# Editing a nanobody against HspQ

The target is the heat shock protein HspQ from Motilimonas, or possibly one domain of it. The binder is a nanobody, a single antibody domain with three variable loops, CDR1 to CDR3.

Target sequence: MTHCKFHMGQLVEHQVHGYRGVIYGVDAAFNLAEQQYQHLLSSGENIMQPWYLVMVDDSNKLAYIAESNLLESDDHEHIRHPMLAYVFAHFNGERYFLNESIH

Starting nanobody: QVQLVESGGGLVQAGGSLRLSCAASGIDFILLNLAWYRQDPGKQRALVARIEVFGETTYDDSVKGRFTISRDNAKNTVHLQMNSLKPEDTAVYYCNALNVLSRTPYWGQGTQVTVSS

Here is the predicted structure of the unmutated complex.
């Protein structure tokens, strides 16, 4: 059974590097078809676990991170990222929400 | 309709320079990671240079110091300045774009670069 620990709009922290971010994309396994992430395969991380797209707080960076390297963030401050408003409309003090969709 | 149109390829003598250009239309250019790939006959496309949405660049080791990737968000273009060209730089060069939010890739049709000795 494949279970993703984190969801869109959730605040996370990188276990090794300590930075915070917000989840803006979820893959159940490493996306082998996406050529711009191919360089990450040399990291040795398990490609069969979930991988997440993360807007890194206080930066311009967009990261692709294995589930095993992420923790739920206990710091609930808002995320500062220039792409944030393209994806999220609302922050409730704990997590971000997408624009409401009729689809 | 999204289009990537490469230009600037051609024949040049070793030691010379070329500037490749790629014009994007039908897409929000500021959301794109942009790259140049090369393809040799019978081989898979290989990354030459990439420039991310906010300007961070990555180069293959073989072109560092000789090639420079740049983007012009006002004109919706990405460029590859190719200096000190060598015969081994001969290949078809492809413009590549990735929308970082939709994760949709786009490819140009390619432009031939030929470096004679």
């Amino acid at each position: 059974m494949t279970h993703c620990k984190f969801h869109m709009g959730q605040l996370v922290e990188h276990q090794v590097h300590g930075y915070r971010g917000v989840i803006y994309g979820v893959d159940a396994a490493f996306n082998l078809a996406e050529q711009q992430y191919q360089h990450l395969l040399s990291s040795g991380e398990n490609i069969m676990q979930p991988w997440y797209l993360v807007m890194v707080d206080d930066s311009n960076k967009l990261a692709y991170i294995a589930e095993s390297n992420l923790l739920e963030s206990d710091d609930h401050e808002h995320i500062r990222h220039p792409m944030l408003a393209y994806v999220f409309a609302h922050f409730n003090g704990e997590r971000y929400f997408l624009n409401e969709s009729i689809h | 309709q999204v289009q990537l149109v490469e230009s600037g390829g051609g024949l040049v003598q070793a030691g010379g320079s070329l500037r490749l250009s790629c014009a994007a239309s039908g897409i929000d250019f500021i959301l794109l990671n942009l790259a140049w790939y090369r393809q040799d006959p019978g081989k898979q496309r290989a990354l030459v240079a990439r420039i991310e949405v906010f300007g961070e660049t990555t180069y293959d080791d073989s072109v560092k110091g000789r090639f420079t990737i740049s983007r012009d968000n006002a004109k919706n273009t990405v460029h590859l300045q190719m200096n000190s060209l060598k015969p081994e730089d001969t290949a078809v060069y492809y413009c590549n774009a990735l929308n970082v939010l939709s994760r949709t890739p786009y490819w140009g049709q390619g432009t031939q670069v030929t470096v004679s000795s």

Residues are numbered sequentially along each chain, without an antibody numbering scheme. The site on HspQ combines a polar region (Asp27, Glu34, Gln35, Gln36), a largely hydrophobic surface (Tyr24, Leu53, Leu62, Pro82, Met83, Tyr86, Val87) and a loop bearing Asn60 and Lys61.

Every structure and effect here is computed, from comparisons of predicted interfaces, rather than measured. Each mutant is made from and compared with the working design, the best so far, and its edits carry forward only if it improves on that design. Edited residues always belong to the nanobody.

## Ile30→Phe, Leu31→Phe, Asn33→Gly and Arg103→Met

In CDR1, Ile30 grazes target Tyr86, Leu31 packs against target Met83 and Tyr86, and Asn33 hydrogen-bonds to target Gln36. In CDR3, Arg103 forms salt bridges with target Asp27 and Glu34 and rests on Leu53.

The mutant is predicted to be harmful, and no reliable pose emerges. Methionine cannot form salt bridges, a plausible cost, but any of the four edits could contribute.

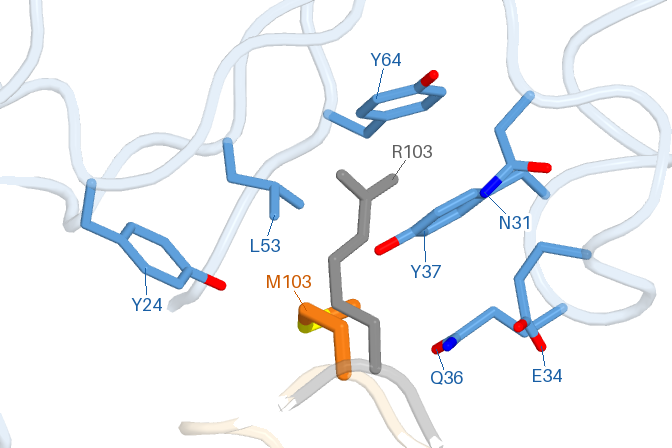
Arg103→Met near target Tyr24, Glu34 and Leu53, with the old side chain gray, the new one orange and target residues blue. Throughout, dashed lines are the polar contacts of just the one model drawn; a bond that most other predictions lack is treated as absent in the text.

## Ile30→Pro

Ile30 sits at the edge of the interface, just brushing target Tyr86. Proline here is predicted to be harmless, with no real gain either. It makes no lasting contact, which suggests that the original touch contributes little. Ile30 stays.

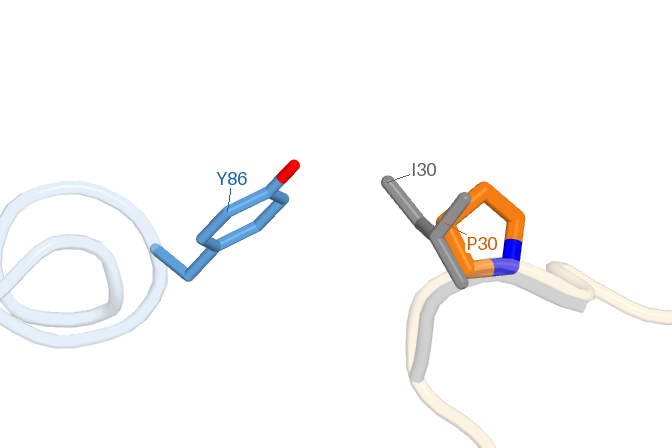
Ile30→Pro beside target Tyr86.

## Asn33→Gly, Asn96→Thr, Leu98→Asn and Arg103→Lys

Three of these residues meet target Gln36: Asn33 and CDR3's Asn96 through hydrogen bonds, and Leu98, also in CDR3, through packing. Arg103 pairs with the target's two acids.

This combination is predicted to be very harmful, leaving the binder's placement uncertain. Lysine keeps the charge but lacks arginine's broad, flat hydrogen-bonding group. That loss, the disruption around Gln36, or both may be responsible.

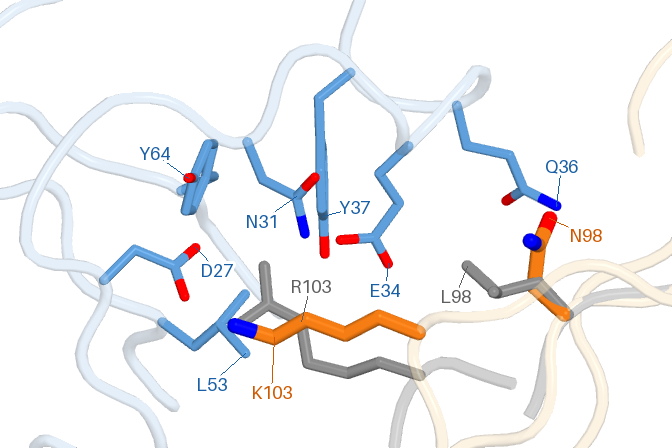
Arg103→Lys and Leu98→Asn, laid onto the earlier pose, near target Asp27, Glu34 and Gln36.

## Ile30→Pro, Asn33→Thr, Glu56→Asp and Thr58→Asn

Ile30 grazes target Tyr86 and Asn33 bonds to target Gln36, while Glu56 and Thr58 in CDR2 have no consistent partners.

Together the edits are predicted to be harmless, though no improvement. Thr33 only brushes Gln36, and the other new residues make no stable contact. The Asn33 hydrogen bond therefore looks dispensable.

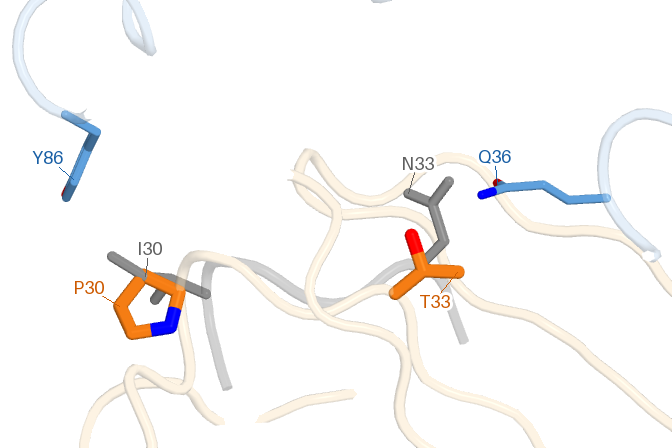
Asn33→Thr and Ile30→Pro with target Gln36 and Tyr86.

## Arg50→Gly

Arg50 in CDR2 lies against target Gln36. Removing its side chain is predicted to be neutral, so the working design stands. Gly50 loses the contact, while binder Ile30 settles onto target Tyr86. A long, charged side chain seems unnecessary here.

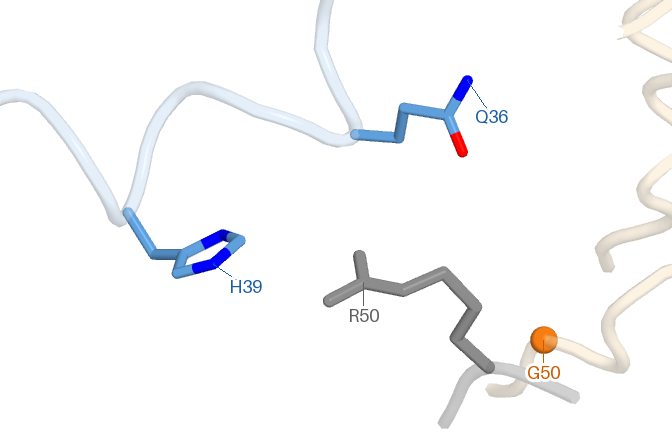
Arg50→Gly near target Gln36 and His39.

## Leu31→Glu, Phe54→Val, Asn96→Asp and Leu101→Phe

Leu31 covers target Met83 and Tyr86, and Phe54 in CDR2 covers target Asn60, Pro82 and Met83. Asn96 bonds to target Gln36, while Leu101 in CDR3 nestles among target Tyr24, Met83, Tyr86 and Val87.

The predicted effect is very harmful, with no dependable pose. Placing a charge against hydrophobic residues while resizing two other packing side chains probably spoils the fit, though the individual costs cannot be separated.

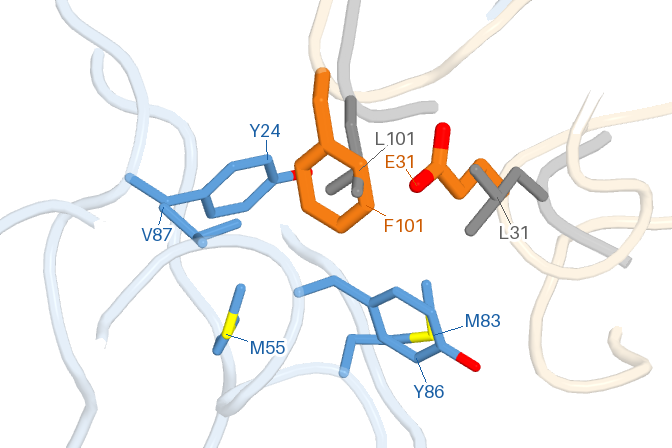
Leu101→Phe and Leu31→Glu near target Tyr24, Met83, Tyr86 and Val87.

## Leu98→Tyr

Leu98 packs against target Gln36. Tyrosine in its place is predicted to be helpful, and this mutant becomes the working design.

Tyr98 packs on both Gln36 and Glu34 of the target and hydrogen-bonds to Glu34, while binder Arg50 loosens its contact with Gln36. A ring tipped with a hydroxyl probably suits this polar region because it can pack and bond at once.

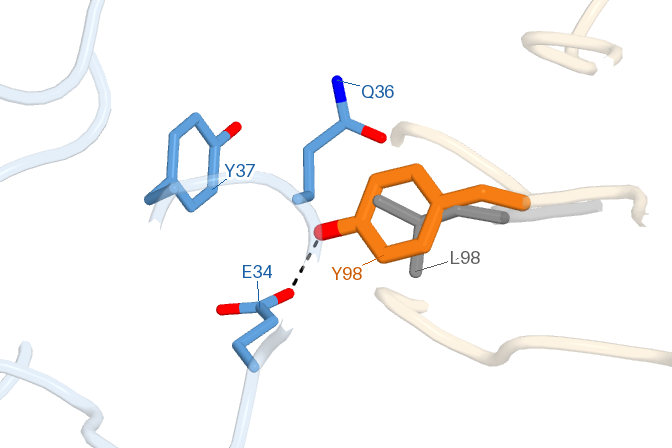
Leu98→Tyr with target Glu34, Gln36 and Tyr37.

## Asn33→Gly, Phe54→Pro, Tyr98→Trp and Leu101→His

Asn33 now only skims target Gln36, and Tyr98 engages target Glu34 and Gln36. Phe54 and Leu101 lie on the hydrophobic surface around target Met83.

These edits are predicted to be very harmful, and the complex has no trustworthy arrangement. Losing the Phe54 ring and making position 101 more polar may weaken the packing, but neither edit is isolated.

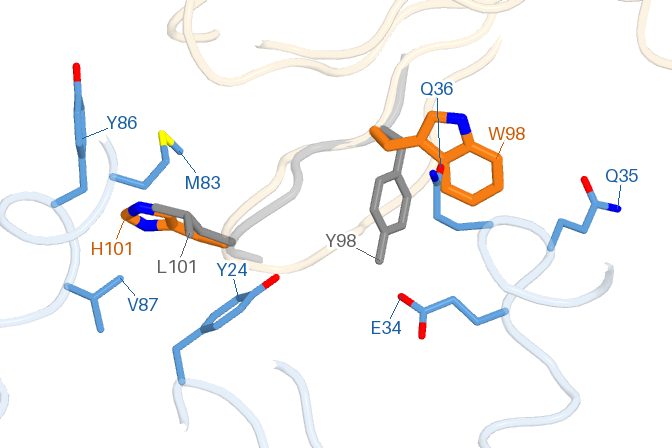
Leu101→His and Tyr98→Trp, laid onto the earlier pose, near target Tyr24, Glu34, Gln36 and Met83.

## Tyr98→Thr

Tyr98 bonds to target Glu34 and packs against it and Gln36. Threonine is predicted to be harmful, so tyrosine stays. Thr98 retains only a faint touch on Gln36. It also has a hydroxyl, but is probably too short to deliver it to Glu34.

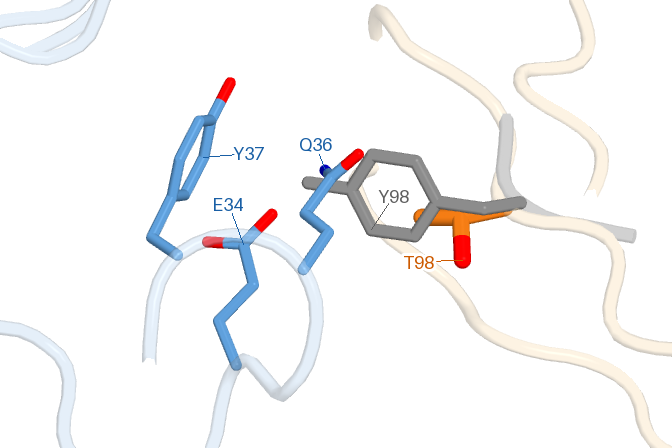
Tyr98→Thr with target Glu34, Gln36 and Tyr37.

## Ile30→Leu, Leu31→Met, Asn33→Tyr and Arg103→Ile

Ile30 now packs on target Tyr86, and Leu31 on target Met83 and Tyr86. Asn33 skims target Gln36, and Arg103 pairs with target Asp27 and Glu34.

The set is predicted to be very harmful, and yields no convincing pose. Isoleucine offers the acids no counter-charge, while a bulky Tyr33 might crowd the interface. Either could matter.

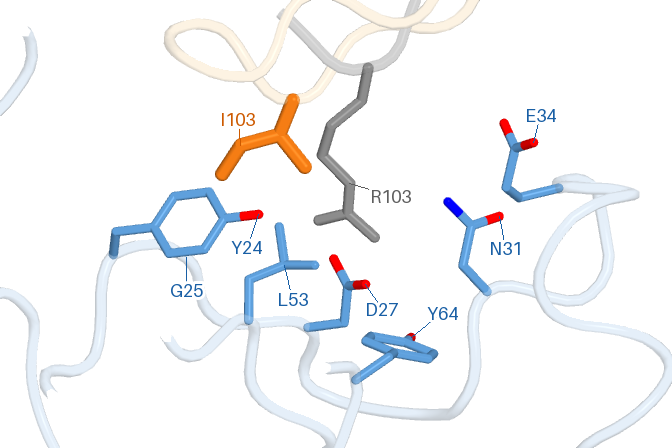
Arg103→Ile near target Asp27, Glu34 and Leu53.

## Asp28→Ile

Asp28 lies in CDR1 and has no regular contact with HspQ. The edit is predicted to be very harmful. Ile28 has no target partner either, so the contacts do not explain the result. Aspartate may help shape the loop that presents binder Leu31.

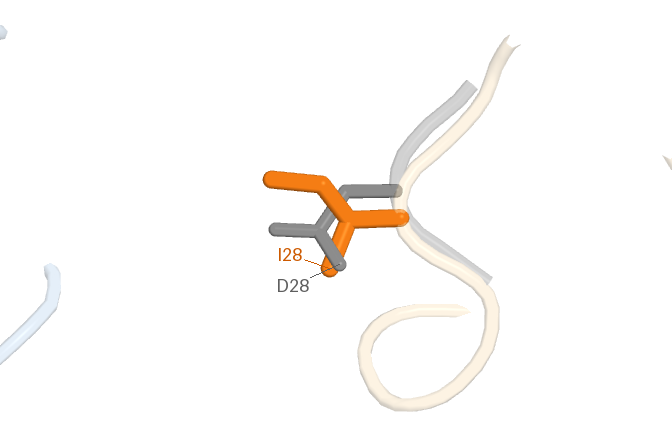
Asp28→Ile, with no target residue close enough to be drawn.

## Asn33→Thr, Arg50→Ala, Val53→Pro and Tyr98→Leu

Asn33 and Arg50 each graze target Gln36, and Val53 in CDR2 grazes target Met83. Tyr98 holds its hydrogen bond to target Glu34.

This mutant is predicted to be helpful, and all four edits pass into the working design. The new residues touch little of the target: Thr33 brushes Gln36, Pro53 brushes Leu62, Leu98 brushes Glu34 and Gln36, and Ala50 has no steady partner.

The gains appear elsewhere. The binder's framework residue Tyr37 hydrogen-bonds to the backbone of target Gln36, and binder Glu52 packs on target Leu62 and bonds to its backbone. Meanwhile, binder Leu101 stops packing on target Met83 and Tyr86. Smaller side chains and a stiffer CDR2 may let the nanobody seat differently, but no single edit can take the credit.

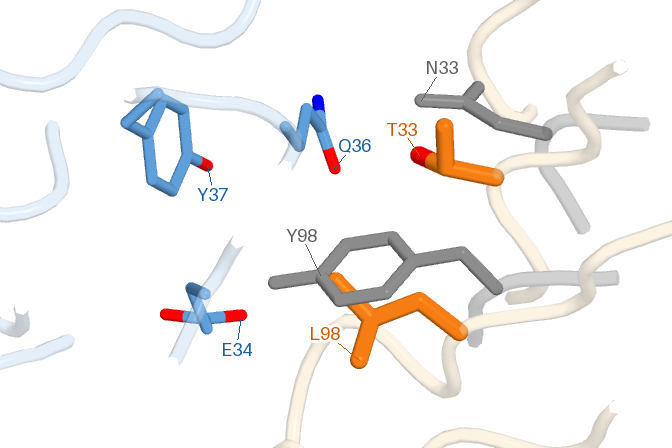
Tyr98→Leu and Asn33→Thr near target Glu34, Gln36 and Tyr37.

## Glu52→Lys

Glu52 in CDR2 lies against target Leu62 and hydrogen-bonds to its backbone. Reversing the charge is predicted to be very harmful.

Lys52 makes no lasting contact. Binder Tyr37 loses its hold on target Gln35 and Gln36, and binder Phe54 loses a backbone hydrogen bond to target Asn60, although Pro53 gains packing on target Met83. The likely reason is that glutamate can accept a hydrogen bond from a backbone NH, which lysine cannot. Nearby target Lys61 may also repel the new charge.

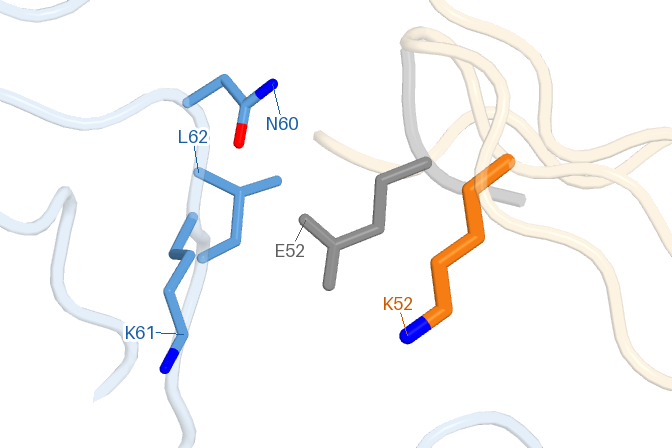
Glu52→Lys beside target Asn60, Lys61 and Leu62.

## Ile30→Arg, Ala50→Arg, Pro53→Val and Leu98→Gly

Ile30 rests on target Tyr86, and Ala50 has no partner. Pro53 lightly touches target Leu62, as Leu98 does target Glu34 and Gln36.

The changes are predicted to be very harmful, with no well-defined pose. Restoring Arg50 and Val53 may undo the new seating, and Arg30 and Gly98 could add costs of their own.

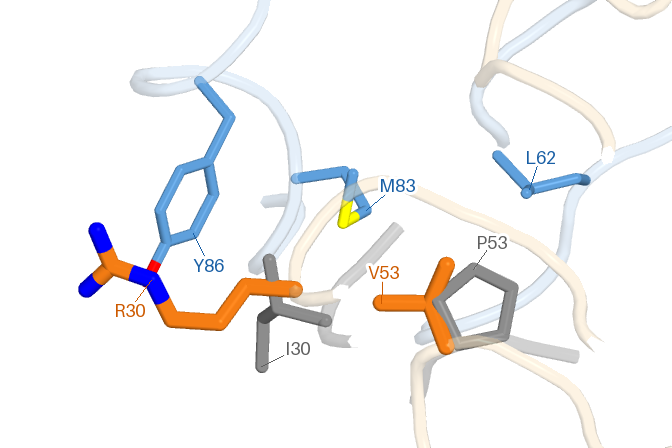
Pro53→Val and Ile30→Arg near target Leu62, Met83 and Tyr86.

## Ile30→Val, Glu52→Met, Phe54→Thr and Leu98→Arg

On the target, Ile30 packs against Tyr86, Glu52 bonds to Leu62, and Leu98 skims Glu34 and Gln36. Phe54 spans target Asn60, Pro82, Met83 and Tyr86.

The mutant is predicted to be very harmful, and its pose shifts. Val30 still meets Tyr86, and Met52 packs on Leu62 without the hydrogen bond. Thr54 bonds to the Asn60 backbone and touches Leu62 and Met83, but misses Pro82 and Tyr86. Arg98 gains a salt bridge to Glu34, and binder Arg45 and Leu47 bond to target Gln35.

Binder Leu31, Tyr37 and Glu56 each lose a contact as well. The new polar links apparently fail to repay the lost packing and backbone bonds.

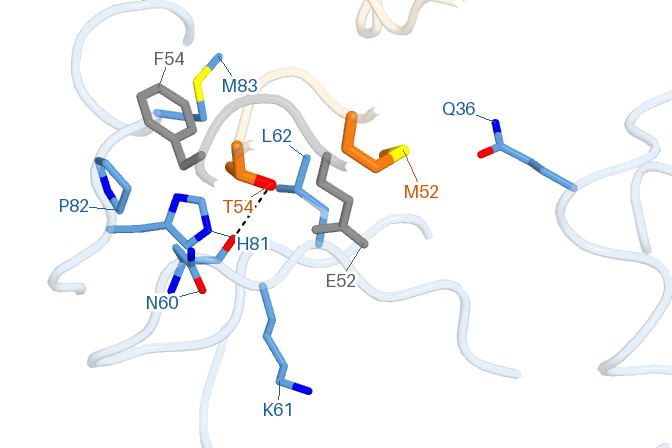
Phe54→Thr and Glu52→Met near target Asn60, Leu62, Pro82 and Met83.

## Leu98→Tyr alongside Thr33, Ala50 and Pro53

Leu98 makes only light contact with target Glu34 and Gln36. This time tyrosine is predicted to be harmless but no better, so leucine stays.

Tyr98 again packs on both and bonds to Glu34, and binder Leu101 regains target Met83. However, binder Tyr37 loses its bond to the target's Gln36 backbone. The gains and loss may cancel, suggesting that an edit's value depends on its neighbors.

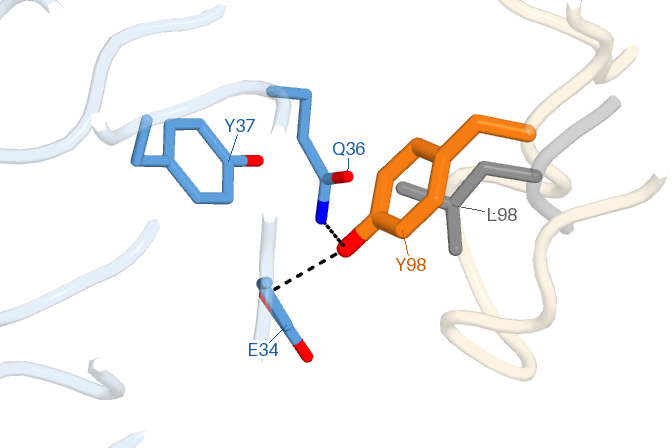
Leu98→Tyr with target Glu34, Gln36 and Tyr37.

## Asp28→Thr

Asp28 still makes no steady contact with the target. Threonine is predicted to be harmful, though less so than isoleucine was earlier. Thr28 also finds no partner, so the contacts offer no explanation. Both replacements remove a negative charge and branch close to the backbone, either of which could affect CDR1.

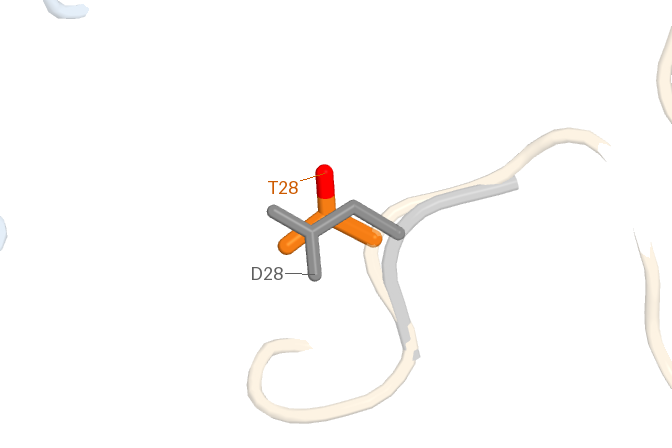
Asp28→Thr, with no target residue near enough to be drawn.

## Leu31→Ser

Leu31 packs against target Met83 and Tyr86. Serine here is predicted to be very harmful.

Ser31 holds neither contact. Binder Val100 also loses target Met83 and binder Leu101 loses target Tyr24, while Pro53 and Leu101 pick up target Met83 and Ile102, respectively. A small polar side chain probably leaves a gap that unsettles the whole hydrophobic cluster.

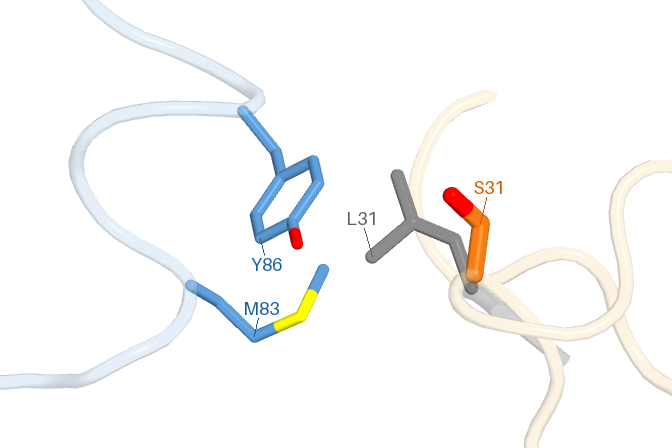
Leu31→Ser beside target Met83 and Tyr86.

## The resulting design

The best design overall differs from the start by Asn33→Thr, Arg50→Ala and Val53→Pro, with position 98 back at leucine. It is predicted to be a large improvement on the start, with moderate confidence in the modelled interface.

Final nanobody: QVQLVESGGGLVQAGGSLRLSCAASGIDFILLTLAWYRQDPGKQRALVAAIEPFGETTYDDSVKGRFTISRDNAKNTVHLQMNSLKPEDTAVYYCNALNVLSRTPYWGQGTQVTVSS

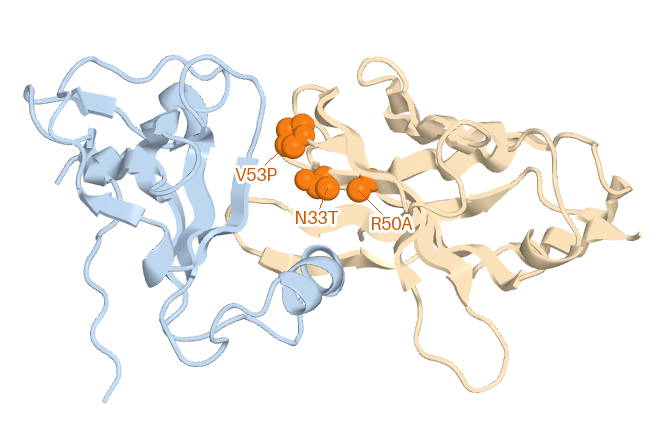
The final complex, with the target pale blue, the binder pale orange and the side chains that differ from the start as orange spheres.

## What HspQ wants from a binder

The predictions favor hydrophobic cover over the surface around target Met83 and Tyr86. Binder Leu31 has the clearest support. Ile30, Phe54 and Val100 join it, and Leu101 reaches target Tyr24 and Val87.

They also favor hydrogen bonds to the target's backbone, from binder Glu52 to Leu62 and from binder Tyr37 to Gln36. Binder Arg103 complements target Asp27 and Glu34, although it and positions 54 and 101 are only ever edited in combination with others. Compact residues at binder positions 33 and 50 with proline at 53 are favored as a set, and in that setting leucine and tyrosine do about equally well at 98.

The predictions disfavor a small polar residue at binder position 31, a positive charge at 52, threonine at 98, and isoleucine or threonine in place of Asp28, even though that residue makes no steady contact with the target.